Engineer: The target is DUF6841 domain-containing protein, from unclassified Alphaproteobacteria.
The target sequence, possibly one domain of the full protein: MLLVLAACETNPSAPSLSPERVVEQFMWGYTEAWNRHDSATIARDFYRTGPSVEEQTASLERGFEGLRAQGYKQSAIHEVKACITGEDTAWAAMKFSRIKADGEPLPPKDRASSYTLKKFADGWRITSLGGAVADQPLACPAA
The starting binder, a 71-residue minibinder and our first parent: SEKILAILELYLMDLLNFVEILYDKADRKIKNPKTSEKEKEKNKKILKILKIIIDIINIMMGIVAEIRSKS

Predicted complex (target, then binder):
Amino acid sequence: MLLVLAACETNPSAPSLSPERVVEQFMWGYTEAWNRHDSATIARDFYRTGPSVEEQTASLERGFEGLRAQGYKQSAIHEVKACITGEDTAWAAMKFSRIKADGEPLPPKDRASSYTLKKFADGWRITSLGGAVADQPLACPAA
Amino acid sequence: SEKILAILELYLMDLLNFVEILYDKADRKIKNPKTSEKEKEKNKKILKILKIIIDIINIMMGIVAEIRSKS
Repeated sequence: MLLVLAACETNPSAPSLSPERVVEQFMWGYTEAWNRHDSATIARDFYRTGPSVEEQTASLERGFEGLRAQGYKQSAIHEVKACITGEDTAWAAMKFSRIKADGEPLPPKDRASSYTLKKFADGWRITSLGGAVADQPLACPAA
Repeated sequence: SEKILAILELYLMDLLNFVEILYDKADRKIKNPKTSEKEKEKNKKILKILKIIIDIINIMMGIVAEIRSKS
């Protein structure tokens, strides 16, 4: 993902991205790291779910090893939805497929996930990994 | 109780991964041209059941994550 918007710092009065767009961009950055199988970057820059960065890196790498053993190559994202749920909190969800190195989906083809996020001094982080029903529309959680 | 919810989240993720492996196995049987029509029909029923279980686990994971976000 090219981050051309970072080059627009010449005029502070120019509109910034909405909070929802910032969270969506965060989720795309997370997806890019995930699709590189970059456990350390995910743990350091995208998660704050409880375990230490070192513990989470090891856990993610074991997960990727398992996925690769099934032929997994990367995820294809079909839909991203982000919702601001509080001053420094958000929710996001994705519909996606896992794609094998041979180009075929790793079943089930239609998958969905959800995430809770908090904004820390150094940026957004995923704080909880939830779920979503792939056959249902992605919808913001009730207030 | 926050530690309990975090443990539950991890458990549900592991359970989901396991059920998805079973789903893949059944799907492979359906797609294998050597699989009999009787066995294909059996595995199609299995896929429907596993889909329901996957949906239930995803709903539970969403609920746990939402509770954690408010605590």

Analyst: Every structure and every verdict here is computed; nobody has measured how tightly any of these designs binds.

Engineer: The first mutation is E20Q. Glu20 sits in the binder's helix 1, where it forms salt bridges with the target's Arg98 and Arg111 and lies against the target's Pro108. Does E20Q cost us anything in predicted binding?

Analyst: Yes, a large loss is predicted, so the parent stays. The model no longer settles on a trustworthy placement, which leaves no new contacts to read. A likely reason is charge: glutamine is close to glutamate in size but neutral, so it cannot pair with two arginines in the same way.

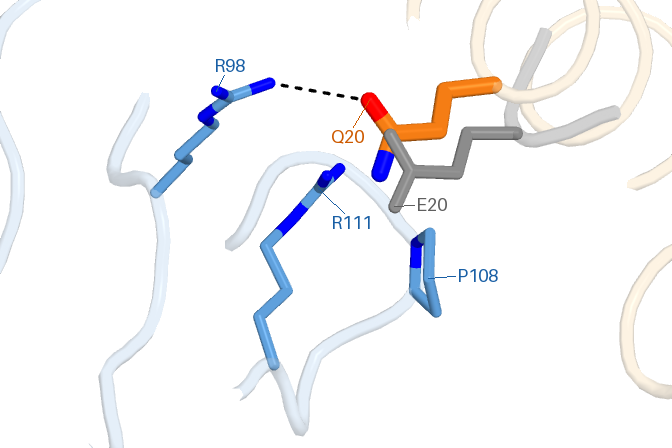
E20Q in close-up, with the old side chain in gray, the new one in orange and the target's Arg98, Pro108 and Arg111 in blue. Only one of the repeated predictions is pictured each time, with dashes for its possible hydrogen bonds; the text counts only contacts that most of the models share.

Engineer: Next, A65Q on the same parent. Ala65 is in helix 2 and only grazes the target's Thr116, Ser128, Leu129 and Gly130. True or false: A65Q strengthens predicted binding?

Analyst: False; predicted binding gets much weaker. Gln65 does find partners, hydrogen-bonding with the target's Ser114 and touching Thr116 and Gly130. But the whole pose shifts. Binder Lys51 loses its salt bridge to target Asp135, and Asp55 leaves Val133. In exchange, binder Leu10 meets target Pro51 and Ser59, and Asp14 hydrogen-bonds to Ser59. Probably the longer side chain doesn't fit where alanine did, and the local gains don't make up for it.

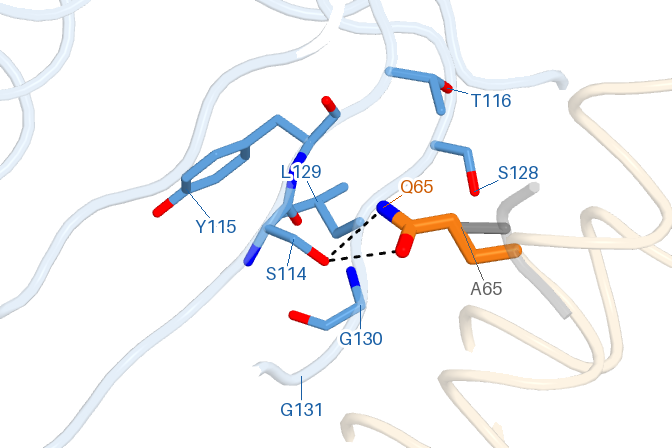
A65Q beside the target's Ser114, Tyr115, Thr116, Ser128, Leu129, Gly130 and Gly131.

Engineer: The parent is still the starting design. Now Y23R, in helix 1. Tyr23 rests on two target prolines, Pro107 and Pro108. Would Y23R strengthen how the binder is predicted to grip the target?

Analyst: No, it is predicted to weaken the grip badly, and the parent is kept. No dependable pose comes back, so the new contacts are unknown. Arginine swaps an aromatic ring for a flexible, charged chain, which is probably a poorer partner for a pair of prolines.

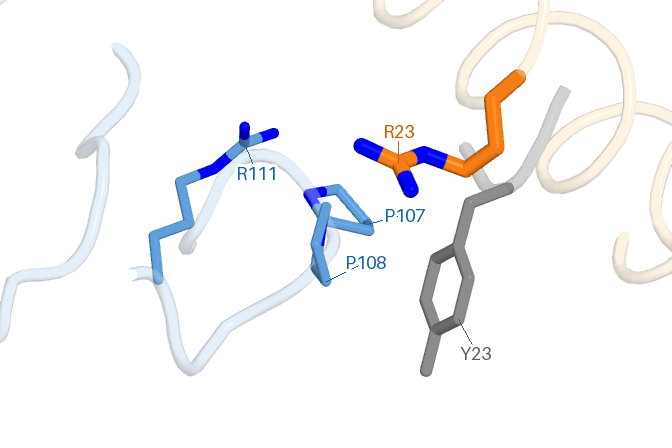
Y23R with the target's Pro107, Pro108 and Arg111.

Engineer: One turn further along helix 1 is Asp27, which touches target Pro107. The mutation is D27E, same charge but a longer side chain. Does it cost us anything in predicted binding?

Analyst: Yes, and heavily, according to the predictions. The parent is unchanged. The variant has no reliable placement. Since the charge is the same, the added length is the natural suspect, though the contacts can't confirm it.

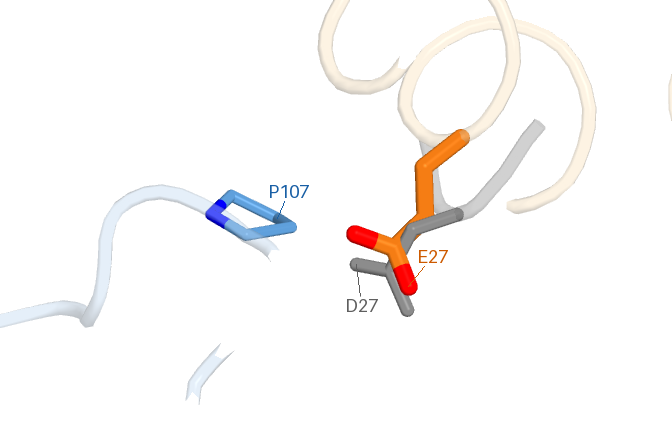
D27E beside the target's Pro107.

Engineer: Back to helix 2 for M61Q. Met61 sits against target Gly130. True or false: M61Q strengthens predicted binding?

Analyst: False; a large drop is predicted, and the parent stands. Again the model can't place the variant with confidence. Glutamine is similar in length to methionine but polar, so the loss of a greasy contact may be what hurts.

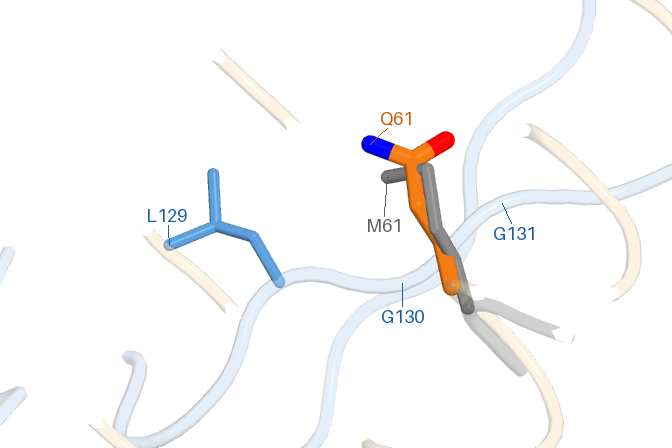
M61Q with the target's Leu129, Gly130 and Gly131.

Engineer: Tyr23 again, this time as Y23W. The old contacts are the same, target Pro107 and Pro108, and the new side chain is still aromatic. Would it strengthen the predicted grip?

Analyst: No, the predicted grip is far weaker, so tyrosine stays in the parent. No firm pose emerges. An aromatic ring by itself is evidently not enough here. Tryptophan is bulkier, and size may be the problem.

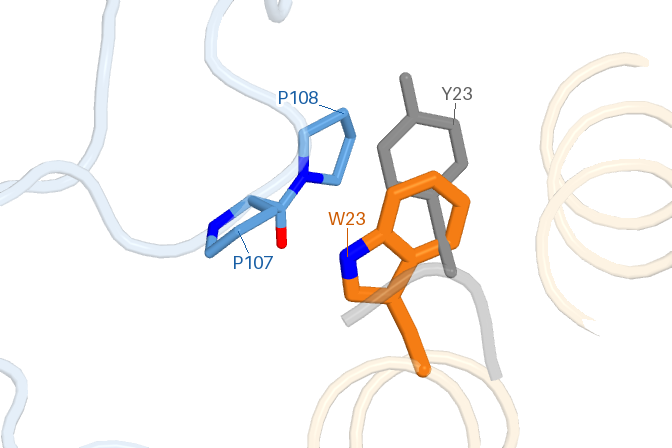
Y23W next to the target's Pro107 and Pro108.

Engineer: K51R, in helix 2. Lys51 makes a salt bridge with target Asp135, and arginine keeps the positive charge. Does K51R cost us anything in predicted binding?

Analyst: Yes, a severe loss is predicted, and the parent is retained. The variant's own pose can't be trusted, so whether Arg51 still reaches Asp135 is unknown. Charge is preserved, so the larger, differently shaped end of arginine may matter, but that is only a guess.

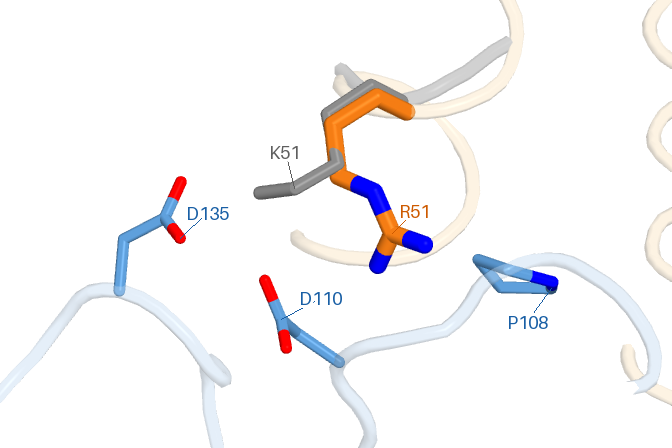
K51R laid onto the earlier design's pose, with the target's Pro108, Asp110 and Asp135.

Engineer: Near the end of helix 2, the mutation R68A. Arg68 makes only light contact with the target's Thr49, Thr127 and Ser128. True or false: trimming it strengthens predicted binding?

Analyst: False; predicted binding falls sharply, and the parent keeps its arginine. There is no credible pose to examine. Alanine removes both the length and the charge, so Arg68 may contribute more than its light contacts suggest.

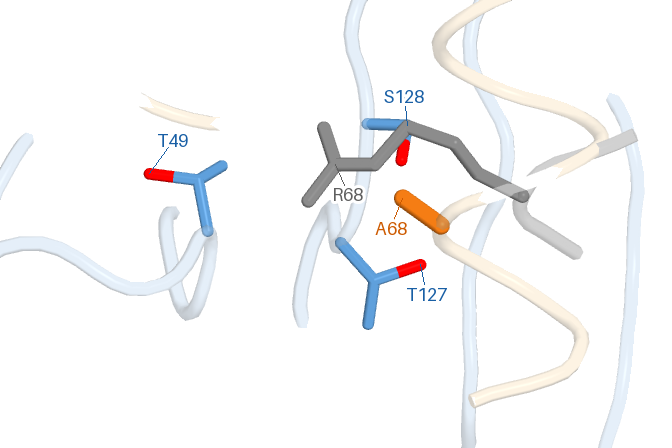
R68A with the target's Thr49, Thr127 and Ser128.

Engineer: Lys51 once more, now as K51G. The parent's lysine pairs with target Asp135, and glycine has no side chain at all. Would K51G strengthen the predicted grip?

Analyst: No, it is predicted to weaken it greatly. The parent doesn't change. The model offers no confident placement. Glycine cannot make the salt bridge, and it also tends to loosen a helix; either could contribute.

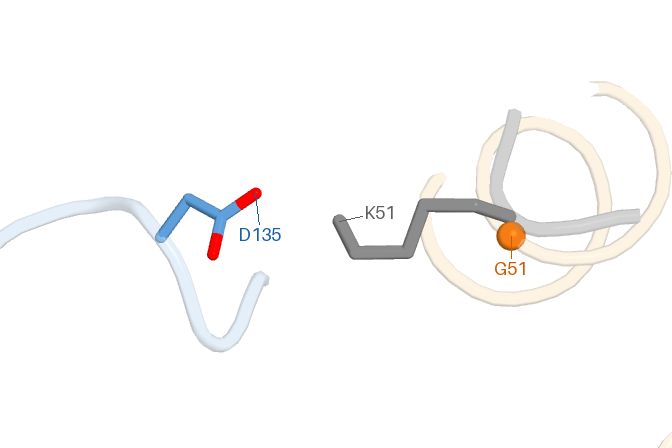
K51G laid onto the earlier design's pose, beside the target's Asp135.

Engineer: I21M, in helix 1, on the same parent. Ile21 just brushes target Gln70. Does it cost us anything in predicted binding?

Analyst: No, it gains: predicted binding improves, and I21M becomes the new parent. Met21 brushes Gln70 just as lightly as isoleucine did, so the direct contacts don't explain the gain. Both residues are greasy, and methionine is the more flexible, which may help it settle.

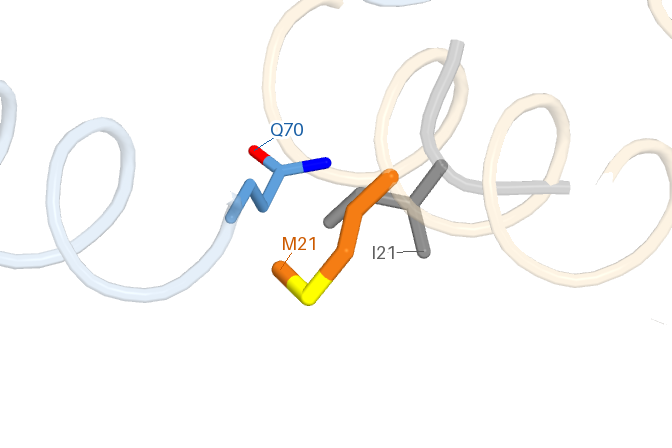
I21M beside the target's Gln70.

Engineer: So the parent now carries Met21. On it, D27F. Asp27 touches target Pro107. True or false: D27F strengthens predicted binding?

Analyst: False; predicted binding is essentially unchanged, and the mutation isn't carried forward. Phe27 still sits against Pro107. A greasy aromatic suits a proline, so the contact plausibly survives without the negative charge.

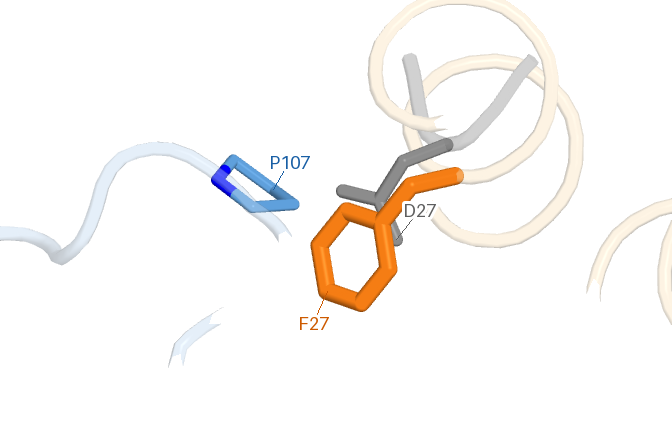
D27F with the target's Pro107.

Engineer: E20L, also on the Met21 parent. Glu20 has its salt bridges to target Arg98 and Arg111 and its contact with Pro108. Would leucine strengthen the predicted grip?

Analyst: No, it stays roughly where it was, by prediction, and Glu20 remains in the parent. Leu20 loses both salt bridges but keeps Pro108. A greasy side chain against proline may offset the lost charge pairing. Glutamine, tried on the earlier parent, offers neither the charge nor the grease.

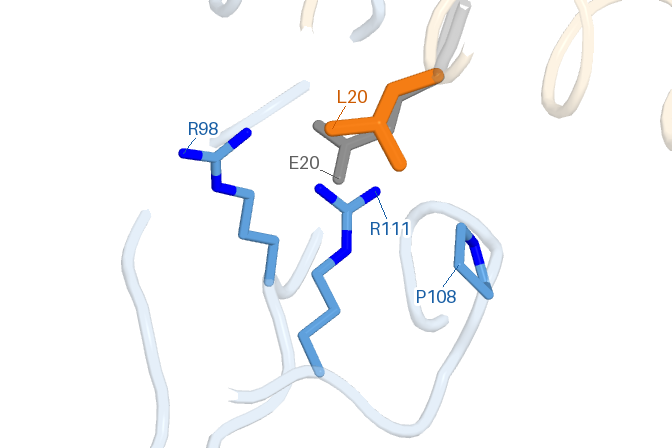
E20L with the target's Arg98, Pro108 and Arg111.

Engineer: Y23H, then. Tyr23 still lies against target Pro107 and Pro108, and histidine has a smaller ring. Does Y23H cost us anything in predicted binding?

Analyst: Yes, a great deal, by the model's reckoning. The parent holds. No trustworthy pose is returned. Histidine is smaller and more polar than tyrosine, so it probably covers the prolines less well.

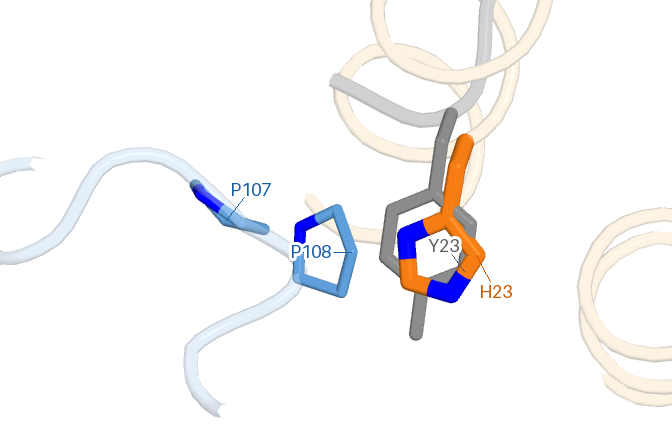
Y23H beside the target's Pro107 and Pro108.

Engineer: L10P, toward the start of helix 1. Leu10 has no steady contact with the target in the parent. True or false: L10P strengthens predicted binding?

Analyst: False; it is predicted to be much weaker, and the parent remains. The placement is unreliable here too. With no target contact to lose, the likely cause lies within the binder: proline disrupts helices, and this one carries much of the interface.

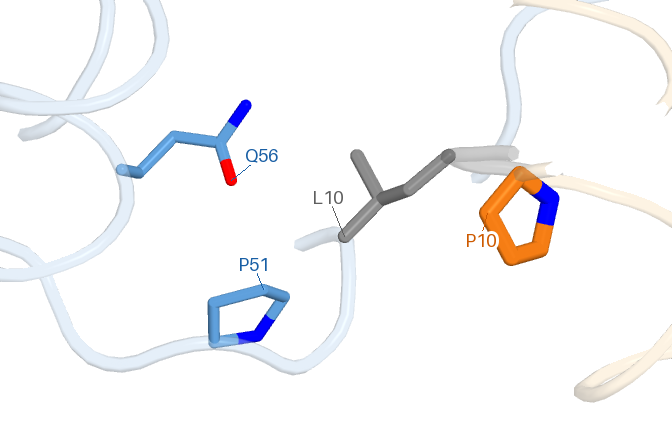
L10P with the target's Pro51 and Gln56.

Engineer: A65Q returns, now on the Met21 parent. Ala65 still only skims target Thr116, Ser128, Leu129 and Gly130. Would glutamine strengthen the predicted grip this time?

Analyst: No, the predicted grip is again far weaker, and alanine stays. Gln65 hydrogen-bonds with target Ser114 and with the backbone of Ser128, and touches Thr116. Even so, Lys51 loses Asp135 and Asp55 loses Val133, as before. The new polar contacts don't appear to pay for what the rest of helix 2 gives up.

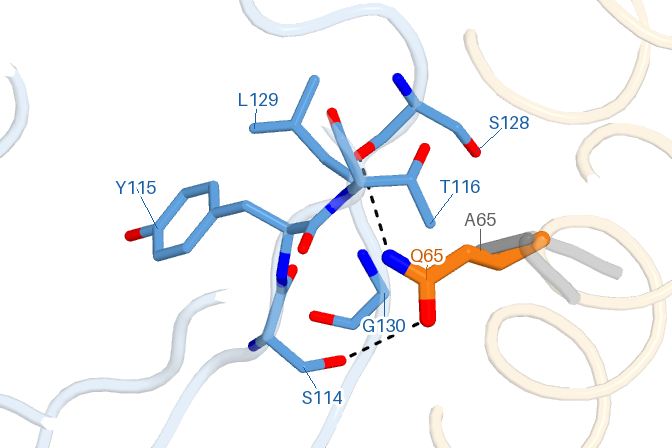
A65Q on the Met21 parent, with the target's Ser114, Tyr115, Thr116, Ser128, Leu129 and Gly130.

Engineer: The opposite direction at that position is A65G, which removes the small side chain that skims those four target residues. Does it cost us anything in predicted binding?

Analyst: Yes, a large loss is predicted, so the parent is untouched. Gly65 grazes only Thr116 and Ser128, and binder Asn58 loses its hydrogen bond to the backbone of target Ala132. Glycine makes helices more flexible, which may be why a residue two turns away is affected.

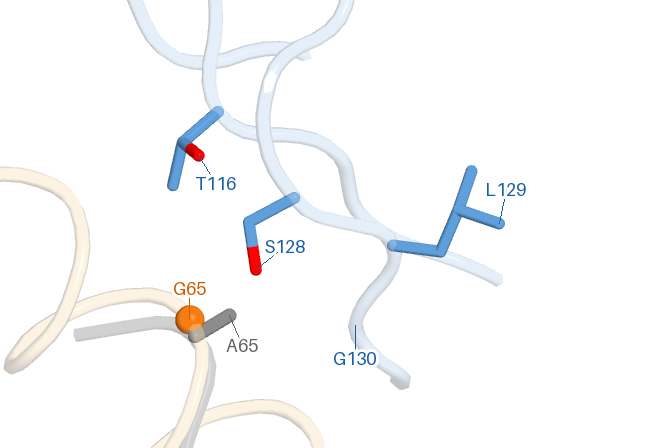
A65G with the target's Thr116, Ser128, Leu129 and Gly130.

Engineer: D27R reverses the charge at Asp27, the residue touching target Pro107. True or false: it strengthens predicted binding?

Analyst: False; predicted binding is much weaker, and Asp27 stays. Arg27 still touches Pro107 but comes close to target Lys100, another positive charge. Tyr23 loses both its prolines and Lys51 loses Asp135. Meanwhile binder Leu10 and Asp14 pick up target Ser59, and Asp14 pairs with Arg62. Repulsion from Lys100 is a reasonable explanation for the shift.

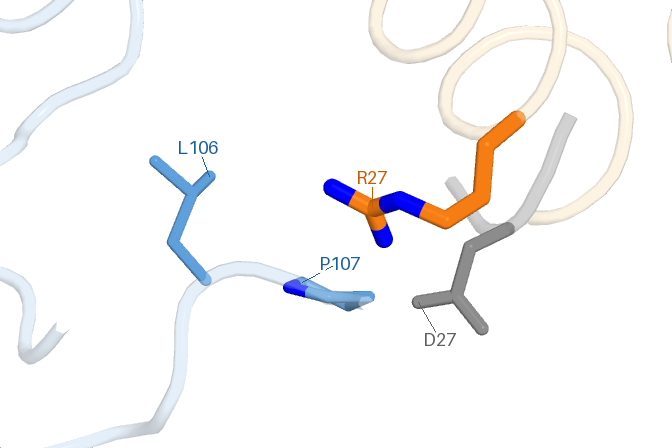
D27R beside the target's Leu106 and Pro107.

Engineer: Y23Q, with tyrosine's contacts to target Pro107 and Pro108 at stake. Would Y23Q strengthen the predicted grip?

Analyst: No, it is predicted to weaken it severely, and the parent keeps Tyr23. Gln23 has no steady target contact. Asp27 loses Pro107, Lys51 loses Asp135 and Asp55 loses Val133, while Leu10 and Asp14 move onto Ser59 and Asp14 also pairs with Arg62. A polar, non-aromatic side chain seems unable to hold the prolines.

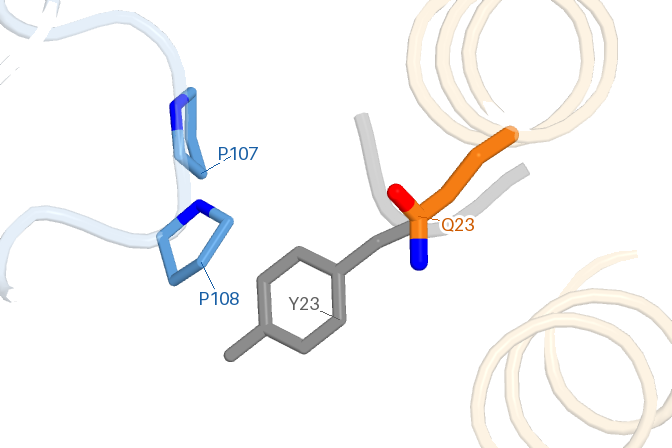
Y23Q with the target's Pro107 and Pro108.

Engineer: G62A, in helix 2. Gly62 lightly touches target Gly130 and Gly131. Does adding a methyl group there cost us anything in predicted binding?

Analyst: No, it gains: predicted binding improves, and G62A joins I21M in the parent. Ala62 touches the same two glycines just as lightly, so the contacts don't account for the gain. Alanine favors a helix more than glycine does, so a steadier helix 2 is a plausible reason.

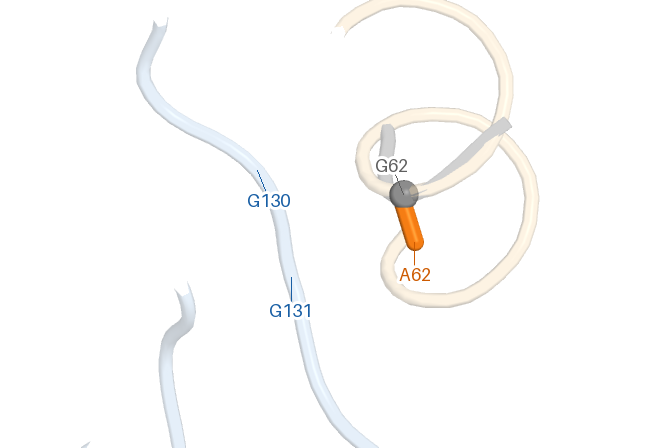
G62A beside the target's Gly130 and Gly131.

Engineer: Which design is the best overall, then?

Analyst: That last one, the starting design with I21M/G62A. Its predicted binding is far better than the start's.
The final sequence: SEKILAILELYLMDLLNFVEMLYDKADRKIKNPKTSEKEKEKNKKILKILKIIIDIINIMMAIVAEIRSKS

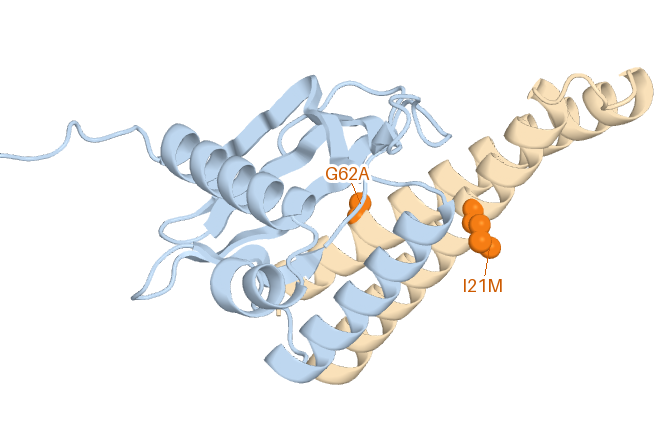
The whole final complex, with the target in pale blue, the binder in pale orange and the side chains that differ from the start as orange spheres.

Engineer: What does this target want from a binder?

Analyst: The predictions favor two helices that share the work. On helix 1, Tyr23 covers target Pro107 and Pro108. Arginine, tryptophan, histidine and glutamine all do far worse there, so the position seems to need tyrosine's particular mix of size and aromaticity.

Position 20 favors either a negative charge facing Arg98 and Arg111 or a greasy side chain against Pro108; neutral, polar glutamine does badly. Position 27, against Pro107, accepts aspartate or phenylalanine. Avoid glutamate there, and avoid arginine, which comes close to Lys100.

On helix 2, keep Lys51 for Asp135, since neither arginine nor glycine replaces it. Keep a greasy methionine at 61, against Gly130, and keep Arg68, which hydrogen-bonds to the backbone of Thr49 in the final model. Position 65 wants alanine: glutamine displaces neighboring contacts, and glycine fares badly too.

The two gains, methionine at 21 and alanine at 62, come at the edge of the interface without new contacts of their own. They suggest that small changes beside the main contacts are worth trying. Proline inside helix 1, at least at position 10, is best avoided. And a new hydrogen bond is no bargain if it pulls Lys51 and Asp55 off the target.